RelE is a bacterial toxin that cleaves messenger RNA on the ribosome. The site addressed here combines a helical face with the edge of a neighbouring strand, and the binder is a nanobody, numbered sequentially along its chain. Every structure and every effect on binding is a computer prediction, not a measurement.

Target: MSWDVKYLPEALEDLRKQDGSQKILIRKAIQKVCKNPLPENEGGYGKLLGNKNSTNLSGFLKIKLRGAGLRIVYQLIRHNDNMLIVVIGAREDDEVYEAAQKRITKHDL

Starting binder: QVQLAETGGGLVQPGGARTLSCAASESVVSPPMIGWYRQAPGKPRELVAEIMEGGATDYGDSLKGRFTISRDNAANTVNLQMNNLAPEDTALYYCNAIAPRSHLAYDYWGQGTQVTVSS

Predicted starting complex, target first:
């Protein structure tokens, strides 16, 4: 049973800005992961995040798109089986994780 | 609550054509992204085609040229024209929209319409 997928407004814009081939890869990855978005240690596809550098992303998860060089950061809303997409961005350095922290603060997540 | 309803499925001969339509129960006014996915038995769901606010389109691999997505504003539908169908196109075809609701964008799915191409 798949979890419902929702996007922050900024995450939808992240998706819309991708070229068509990367957009397809991102959508395919989300559709796979939403079938079981729990952390890997709970049997799901999600990779747990924690504190790194100047960010605190404990309680959030990521999907790695190794071939595309992209990361997707998301939050589980367990009581409603929702998967909230926070950021879609390039792997490079901390940019995706810094964006995630800013959006988490802005939206009081 | 937005509900998406697919029509136009059925049995078709190889080489044949079909048009699928997706209608919303309420106006899904110019959703940022709306389109079609399909799922064959035992396979993951895959993108067929999508059309964005502003008219840009994307297609799954090898489907551009045979499949055409368009928006019919008068009928308030999004249509998928499928030509030269083959047995590998047999699948449950889903309408999908990503549209704003409140302060988030929601991912809406229809129940699907079956397209079966005889082998």
């Amino acid at each position: 049973m798949s979890w419902d997928v929702k996007y922050l407004p900024e995450a939808l814009e992240d998706l819309r800005k991708q070229d068509g081939s990367q957009k397809i890869l991102i959508r395919k990855a989300i559709q796979k992961v939403c079938k079981n978005p729990l952390p890997e240690n709970e049997g799901g596809y999600g990779k747990l995040l924690g504190n790194k550098n100047s960010t605190n992303l404990s309680g959030f998860l990521k999907i790695k798109l190794r071939g595309a060089g992209l990361r997707i950061v998301y939050q589980l809303i367990r009581h409603n089986d929702n998967m909230l997409i926070v950021v879609i961005g390039a792997r490079e350095d901390d940019e995706v994780y810094e964006a995630a922290q800013k959006r988490i603060t802005k939206h009081d997540l | 609550q937005v509900q998406l309803a697919e029509t136009g499925g059925g049995l078709v001969q190889p080489g044949g054509a079909r048009t699928l339509s997706c209608a919303a129960s309420e106006s899904v006014v110019s959703p940022p992204m709306i389109g079609w996915y399909r799922q064959a038995p035992g396979k993951p769901r895959e993108l067929v085609a999508e059309i964005m606010e502003g008219g840009a389109t994307d297609y799954g691999d090898s489907l551009k040229g045979r499949f055409t997505i368009s928006r019919d504003n008068a009928a308030n539908t999004v249509n998928l024209q499928m030509n030269n169908l083959a047995p590998e196109d047999t699948a449950l075809y889903y309408c999908n929209a990503i549209a704003p609701r409140s302060h988030l964008a929601y991912d809406y799915w229809g129940q699907g319409t079956q397209v079966t191409v005889s082998s």

The binder's CDR3 runs along target Val5 to Tyr7, while CDR1, CDR2 and the framework face the helical stretch from target Leu12 to Gln31. Each mutant is compared with the parent, the best design so far.

Problem: Binder Met33 touches target Leu15, Asn96 hydrogen-bonds to target Arg27, and Tyr106 rests against target Lys6. Does M33L+N96Q+Y106D weaken or strengthen the association?

Solution: It greatly weakens it, by prediction. The mutant cannot be placed reliably on the target, and no single swap can be blamed.

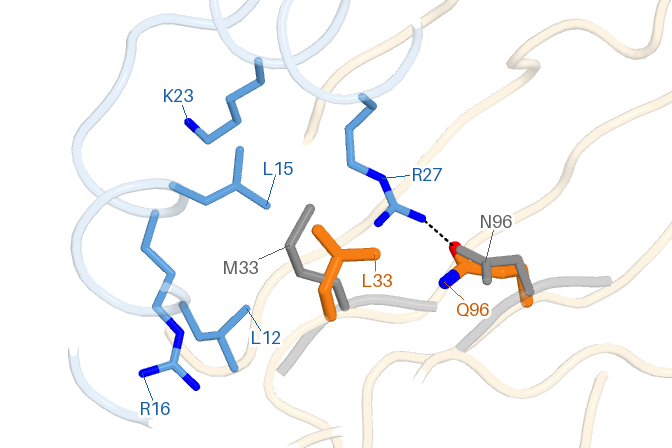
M33L and N96Q near target Leu15 and Arg27, with old side chains gray, new ones orange and target residues blue. The close-ups each come from a single predicted structure, whose polar contacts are dashed; the discussion ignores those that don't recur across predictions.

Problem: In CDR2, binder Glu53 forms a salt bridge with target Arg16. Sort E53D into one of three bins: stronger binder, weaker binder, or no change.

Solution: Stronger binder, as computed. Aspartate keeps the bridge, while binder Met33 and the Pro32 backbone gain contact with Arg16. The shorter acid may draw that arginine toward CDR1. This mutant becomes the parent.

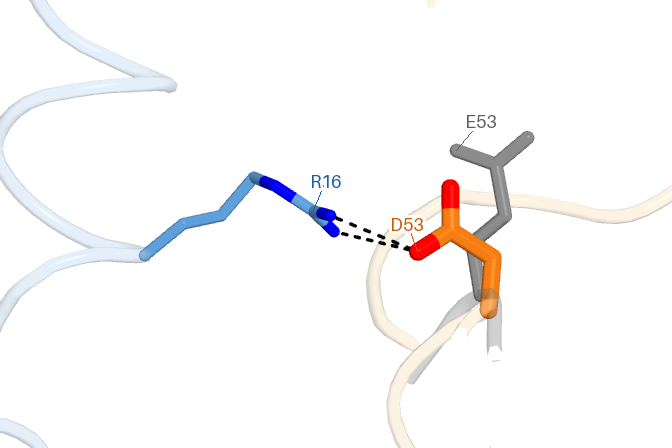
E53D beside target Arg16.

Problem: In CDR3, binder Ile98 nestles against target Tyr7, Leu12 and Arg27. How does I98M look for binding?

Solution: Very poor; predicted binding falls sharply. Methionine reaches target Leu15 but leaves Arg27, binder Pro32 loses target Arg16, and binder Asp107 loses its backbone bond to target Val5. The longer chain probably shifts the whole fit.

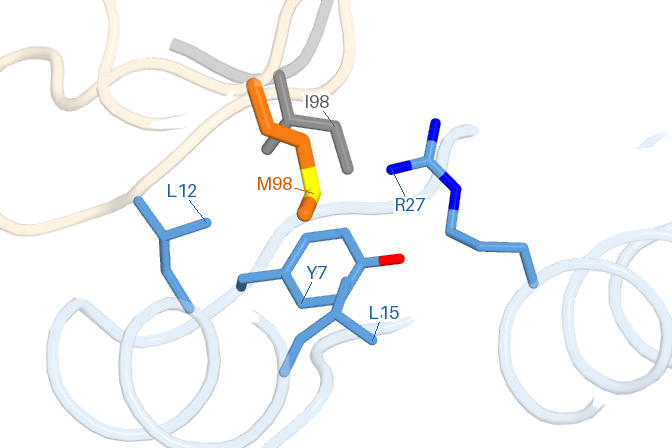
I98M among target Tyr7, Leu12, Leu15 and Arg27.

Problem: Binder His103, in CDR3, only grazes target Pro9. Does H103F weaken or strengthen the association?

Solution: It does neither in the model. Phenylalanine meets target Leu8, Pro9 and His107, but extra contact at this apparent rim adds little. The parent stays.

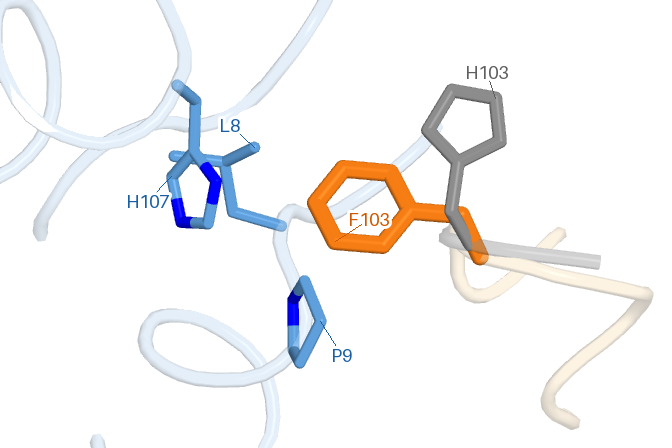
H103F near target Leu8, Pro9 and His107.

Problem: Binder Met52 touches target Lys23, and Ile98 touches target Tyr7, Leu12 and Arg27. Binder Ala105 contacts target Leu12 and pairs its backbone with Tyr7. Is M52Q+I98L+A105I a stronger binder, a weaker binder, or no change?

Solution: A stronger binder, by prediction. Gln52 moves to target Arg16 and Leu98 keeps the old partners. Ile105 retains its contacts and adds packing against target Tyr7 and Pro9, though binder Tyr37 packs less against Arg27. Fuller coverage of a hydrophobic patch may help, but credit cannot be divided. All three swaps carry forward.

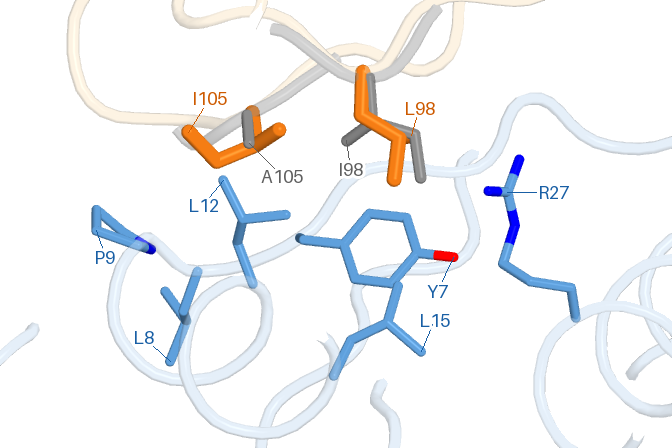
A105I and I98L near target Tyr7, Pro9, Leu12 and Arg27.

Problem: Binder Leu98 now lies against target Tyr7, Leu12 and Arg27. How does L98E look for binding?

Solution: Very poor; computed binding deteriorates badly, and no dependable complex emerges. Despite the nearby arginine, burying a charge beside Tyr7 and Leu12 is probably too costly.

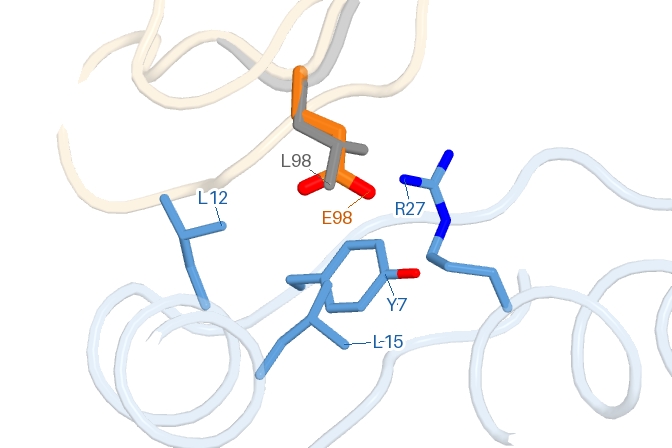
L98E laid onto the parent's pose, near target Tyr7, Leu12 and Arg27.

Problem: Binder Gln52 touches target Arg16, Asp53 bridges to it, and Ile105 covers target Tyr7, Pro9 and Leu12. Does Q52E+D53W+I105L weaken or strengthen the association?

Solution: It is predicted to weaken it severely, leaving the placement uncertain. Trading a salt bridge for a bulky tryptophan is a plausible cause, but the swaps are not separated.

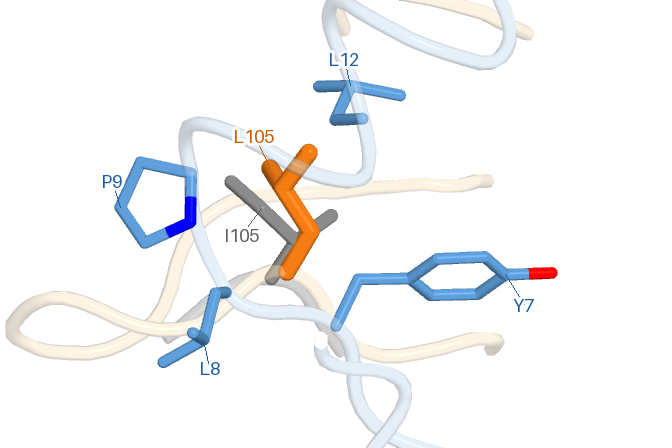
I105L laid onto the parent's pose, near target Tyr7, Pro9 and Leu12.

Problem: Binder Met33 touches target Leu15 and Arg16, Gln52 touches Arg16, and Tyr106 touches target Lys6. Sort M33F+Q52E+Y106H: stronger, weaker, or no change?

Solution: No change is predicted. Phe33 adds target Leu12, Glu52 bridges to target Arg16 and Lys23, and His106 keeps Lys6. Binder Asp107 loses a salt bridge to target Arg27, so gains and losses may cancel. The parent stays.

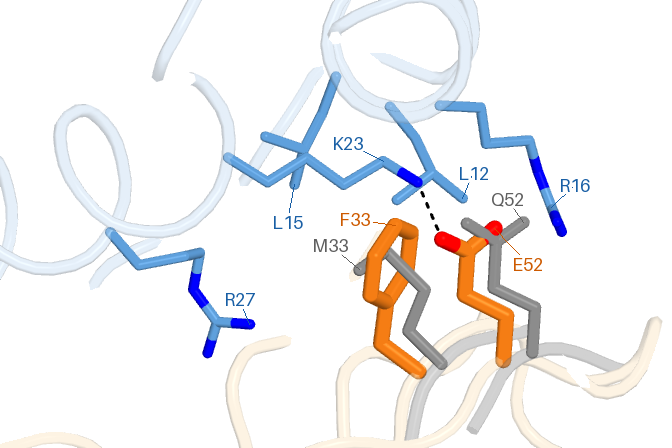
M33F and Q52E near target Leu12, Leu15, Arg16 and Lys23.

Problem: In CDR2, binder Asp58 forms a salt bridge with target Lys23. How does D58H look for binding?

Solution: Poor; modelled binding declines. Histidine settles against target Gly20, which apparently cannot replace the charge pair.

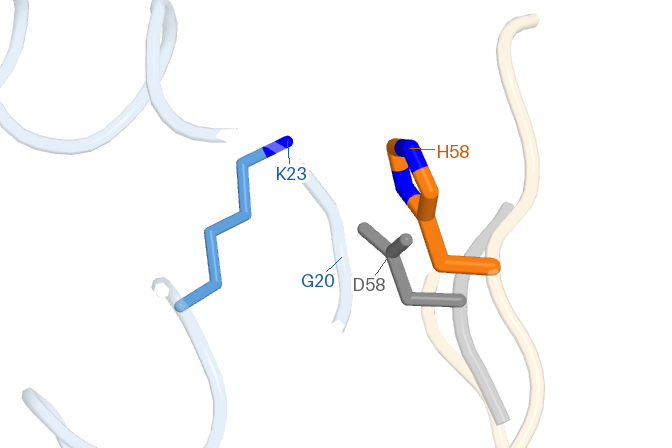
D58H near target Gly20 and Lys23.

Problem: Binder Ile105 covers target Tyr7, Pro9 and Leu12. Does I105Q weaken or strengthen the association?

Solution: It greatly weakens it in the model. The backbone bond to Tyr7 survives, as does contact with Tyr7 and Leu12, but Pro9 is lost. A polar amide likely suits this greasy patch badly.

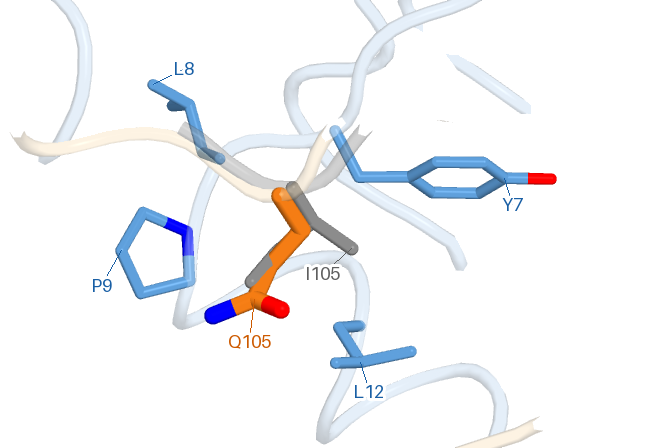
I105Q near target Tyr7, Pro9 and Leu12.

Problem: Binder Asn96, at the base of CDR3, hydrogen-bonds to target Arg27. Is N96T a stronger binder, a weaker binder, or no change?

Solution: A much weaker binder, as computed. Threonine only brushes Arg27, although binder Tyr37 regains packing there. The hydroxyl probably lacks the amide's reach.

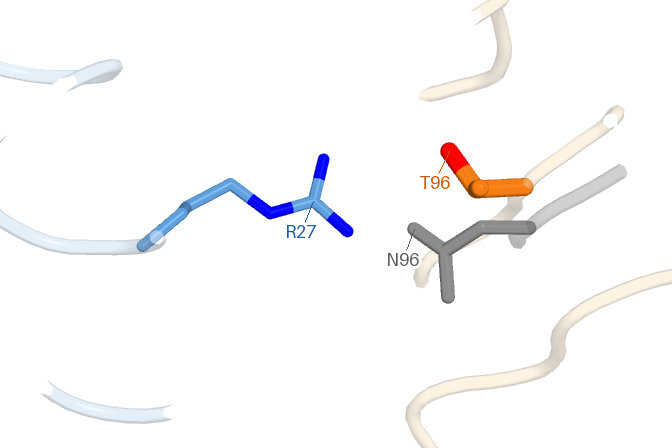
N96T beside target Arg27.

Problem: Return to binder Asp58 and its bridge to target Lys23. How does D58G look for binding?

Solution: Very poor; predicted binding drops steeply. Glycine makes no lasting contact. As with histidine, the missing charge is the likely cost, and here nothing fills the space.

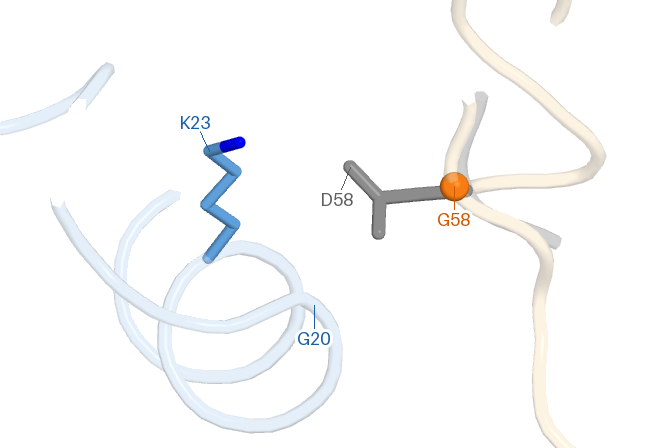
D58G near target Gly20 and Lys23.

Problem: Binder Glu50 lightly touches target Lys23 and Arg27, and Asp58 bridges to Lys23. Binder Asp107 bridges to Arg27 and pairs its backbone with target Val5. Does E50R+D58G+D107S weaken or strengthen the association?

Solution: It is predicted to weaken it drastically, with no trustworthy arrangement found. Removing acids and adding arginine opposite a positive surface should be unfavorable, but D58G alone already causes a large loss, so the other swaps cannot be judged.

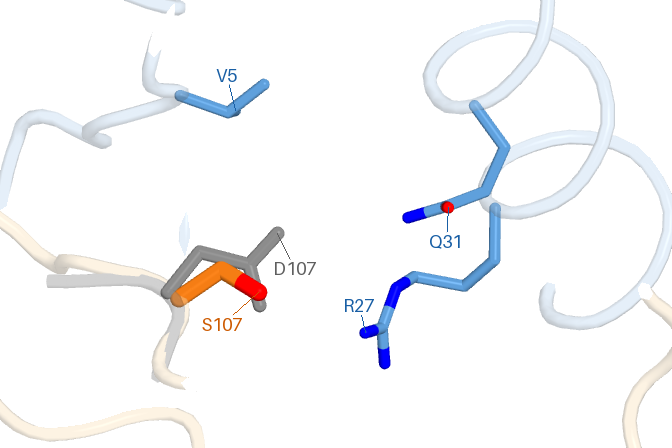
D107S laid onto the parent's pose, near target Val5, Arg27 and Gln31.

Problem: In CDR3, binder Leu104 sits against target Lys6, Leu8 and Leu84. Sort L104V: stronger, weaker, or no change?

Solution: Weaker binder, by prediction. Valine merely skims target Lys6, Tyr7 and Leu84 and seems too short for this surface. A new bridge from binder Glu50 to target Lys23 does not compensate.

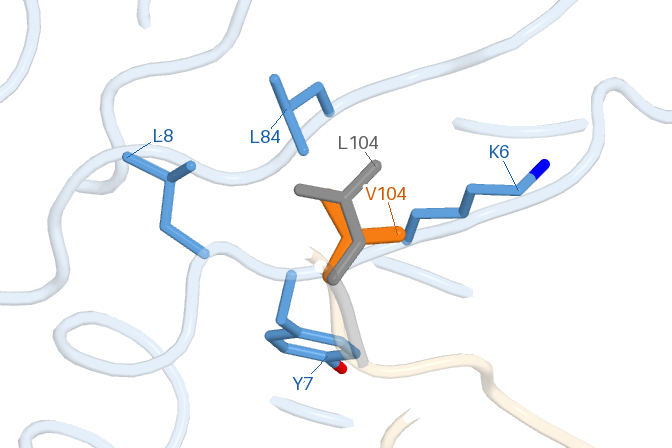
L104V near target Lys6, Leu8 and Leu84.

Problem: In CDR1, binder Met33 touches target Leu15 and Arg16. How does M33F alone look for binding?

Solution: Unremarkable, with computed binding about unchanged. The ring also reaches target Leu12 and Lys23, so there seems to be room for it, but no reward. Methionine stays.

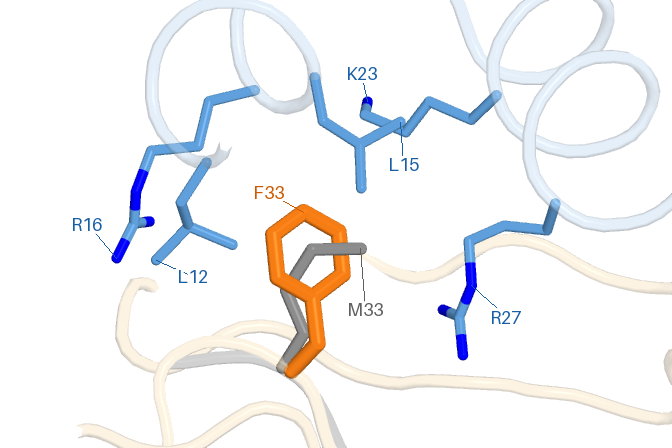
M33F near target Leu12, Leu15, Arg16 and Lys23.

Problem: In CDR3, binder Asp107 pairs its backbone with target Val5 and bridges to target Arg27. Does D107T weaken or strengthen the association?

Solution: It strengthens it in the model, although the salt bridge disappears. Threonine keeps the pairing and adds a side-chain hydrogen bond to the Val5 backbone. Binder Met33 gains target Leu12, and Tyr37 packs against Arg27 again. Securing the strand edge may be worth more than this charge pair. The mutant becomes the parent.

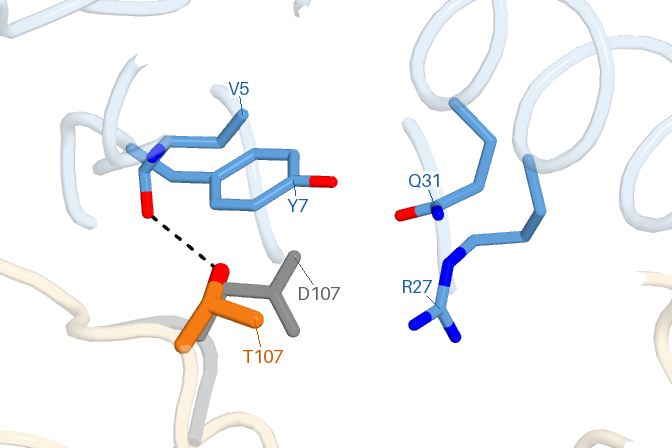
D107T near target Val5 and Arg27.

Problem: Binder Asn96 still hydrogen-bonds to target Arg27. Is N96G a stronger binder, a weaker binder, or no change?

Solution: A weaker binder is predicted. Glycine loses touch with the target, while binder Tyr37 and Trp109 lose packing against target Arg27 and Gln31, respectively. As with threonine, the lost hydrogen bond probably matters.

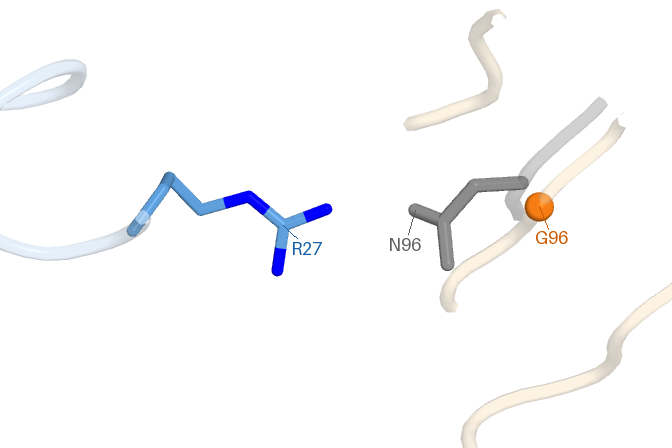
N96G beside target Arg27.

Problem: Binder Pro100, in CDR3, has no consistent target contact. How does P100R look for binding?

Solution: Unremarkable; predicted binding holds level. Arginine only grazes target Pro9 and probably remains mostly in solvent. The parent stays.

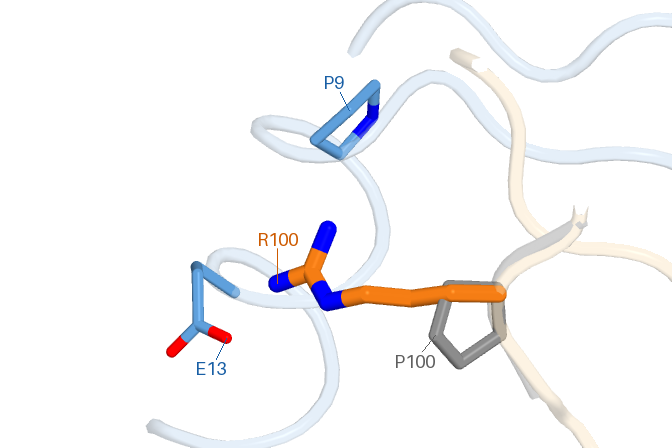
P100R near target Pro9 and Glu13.

The best design overall carries M52Q+E53D+I98L+A105I+D107T. Its interface is modelled with confidence, and it is predicted to bind far better than the starting nanobody.

Final binder: QVQLAETGGGLVQPGGARTLSCAASESVVSPPMIGWYRQAPGKPRELVAEIQDGGATDYGDSLKGRFTISRDNAANTVNLQMNNLAPEDTALYYCNALAPRSHLIYTYWGQGTQVTVSS

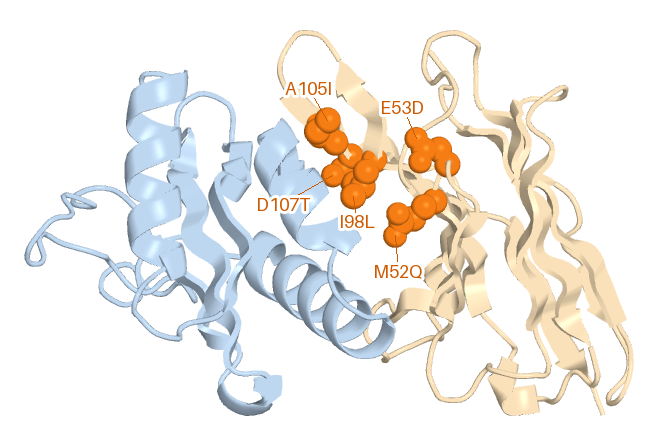
The final complex, with the target pale blue, the binder pale orange and side chains that differ from the start as orange spheres.

What does RelE want from a binder? Along the strand, the predictions favor backbone pairing with target Val5 and Tyr7, helped by threonine at binder position 107. For the hydrophobic surface of target Tyr7, Leu8, Pro9, Leu12 and Leu84, they favor branched, nonpolar side chains: binder Leu98, Leu104 and Ile105. On the positive helical face they favor well-placed acids and hydrogen-bond partners: binder Asp53 for target Arg16, Asp58 for Lys23, and Asn96 for Arg27, which also engages binder Tyr37 and Glu50.

The predictions argue against methionine or a charge at binder position 98, a polar side chain at 105, a shorter one at 96 or 104, and removing the acid at 58. The larger side chains tried at 33, 100 and 103 are tolerated, but their added contact brings no computed gain.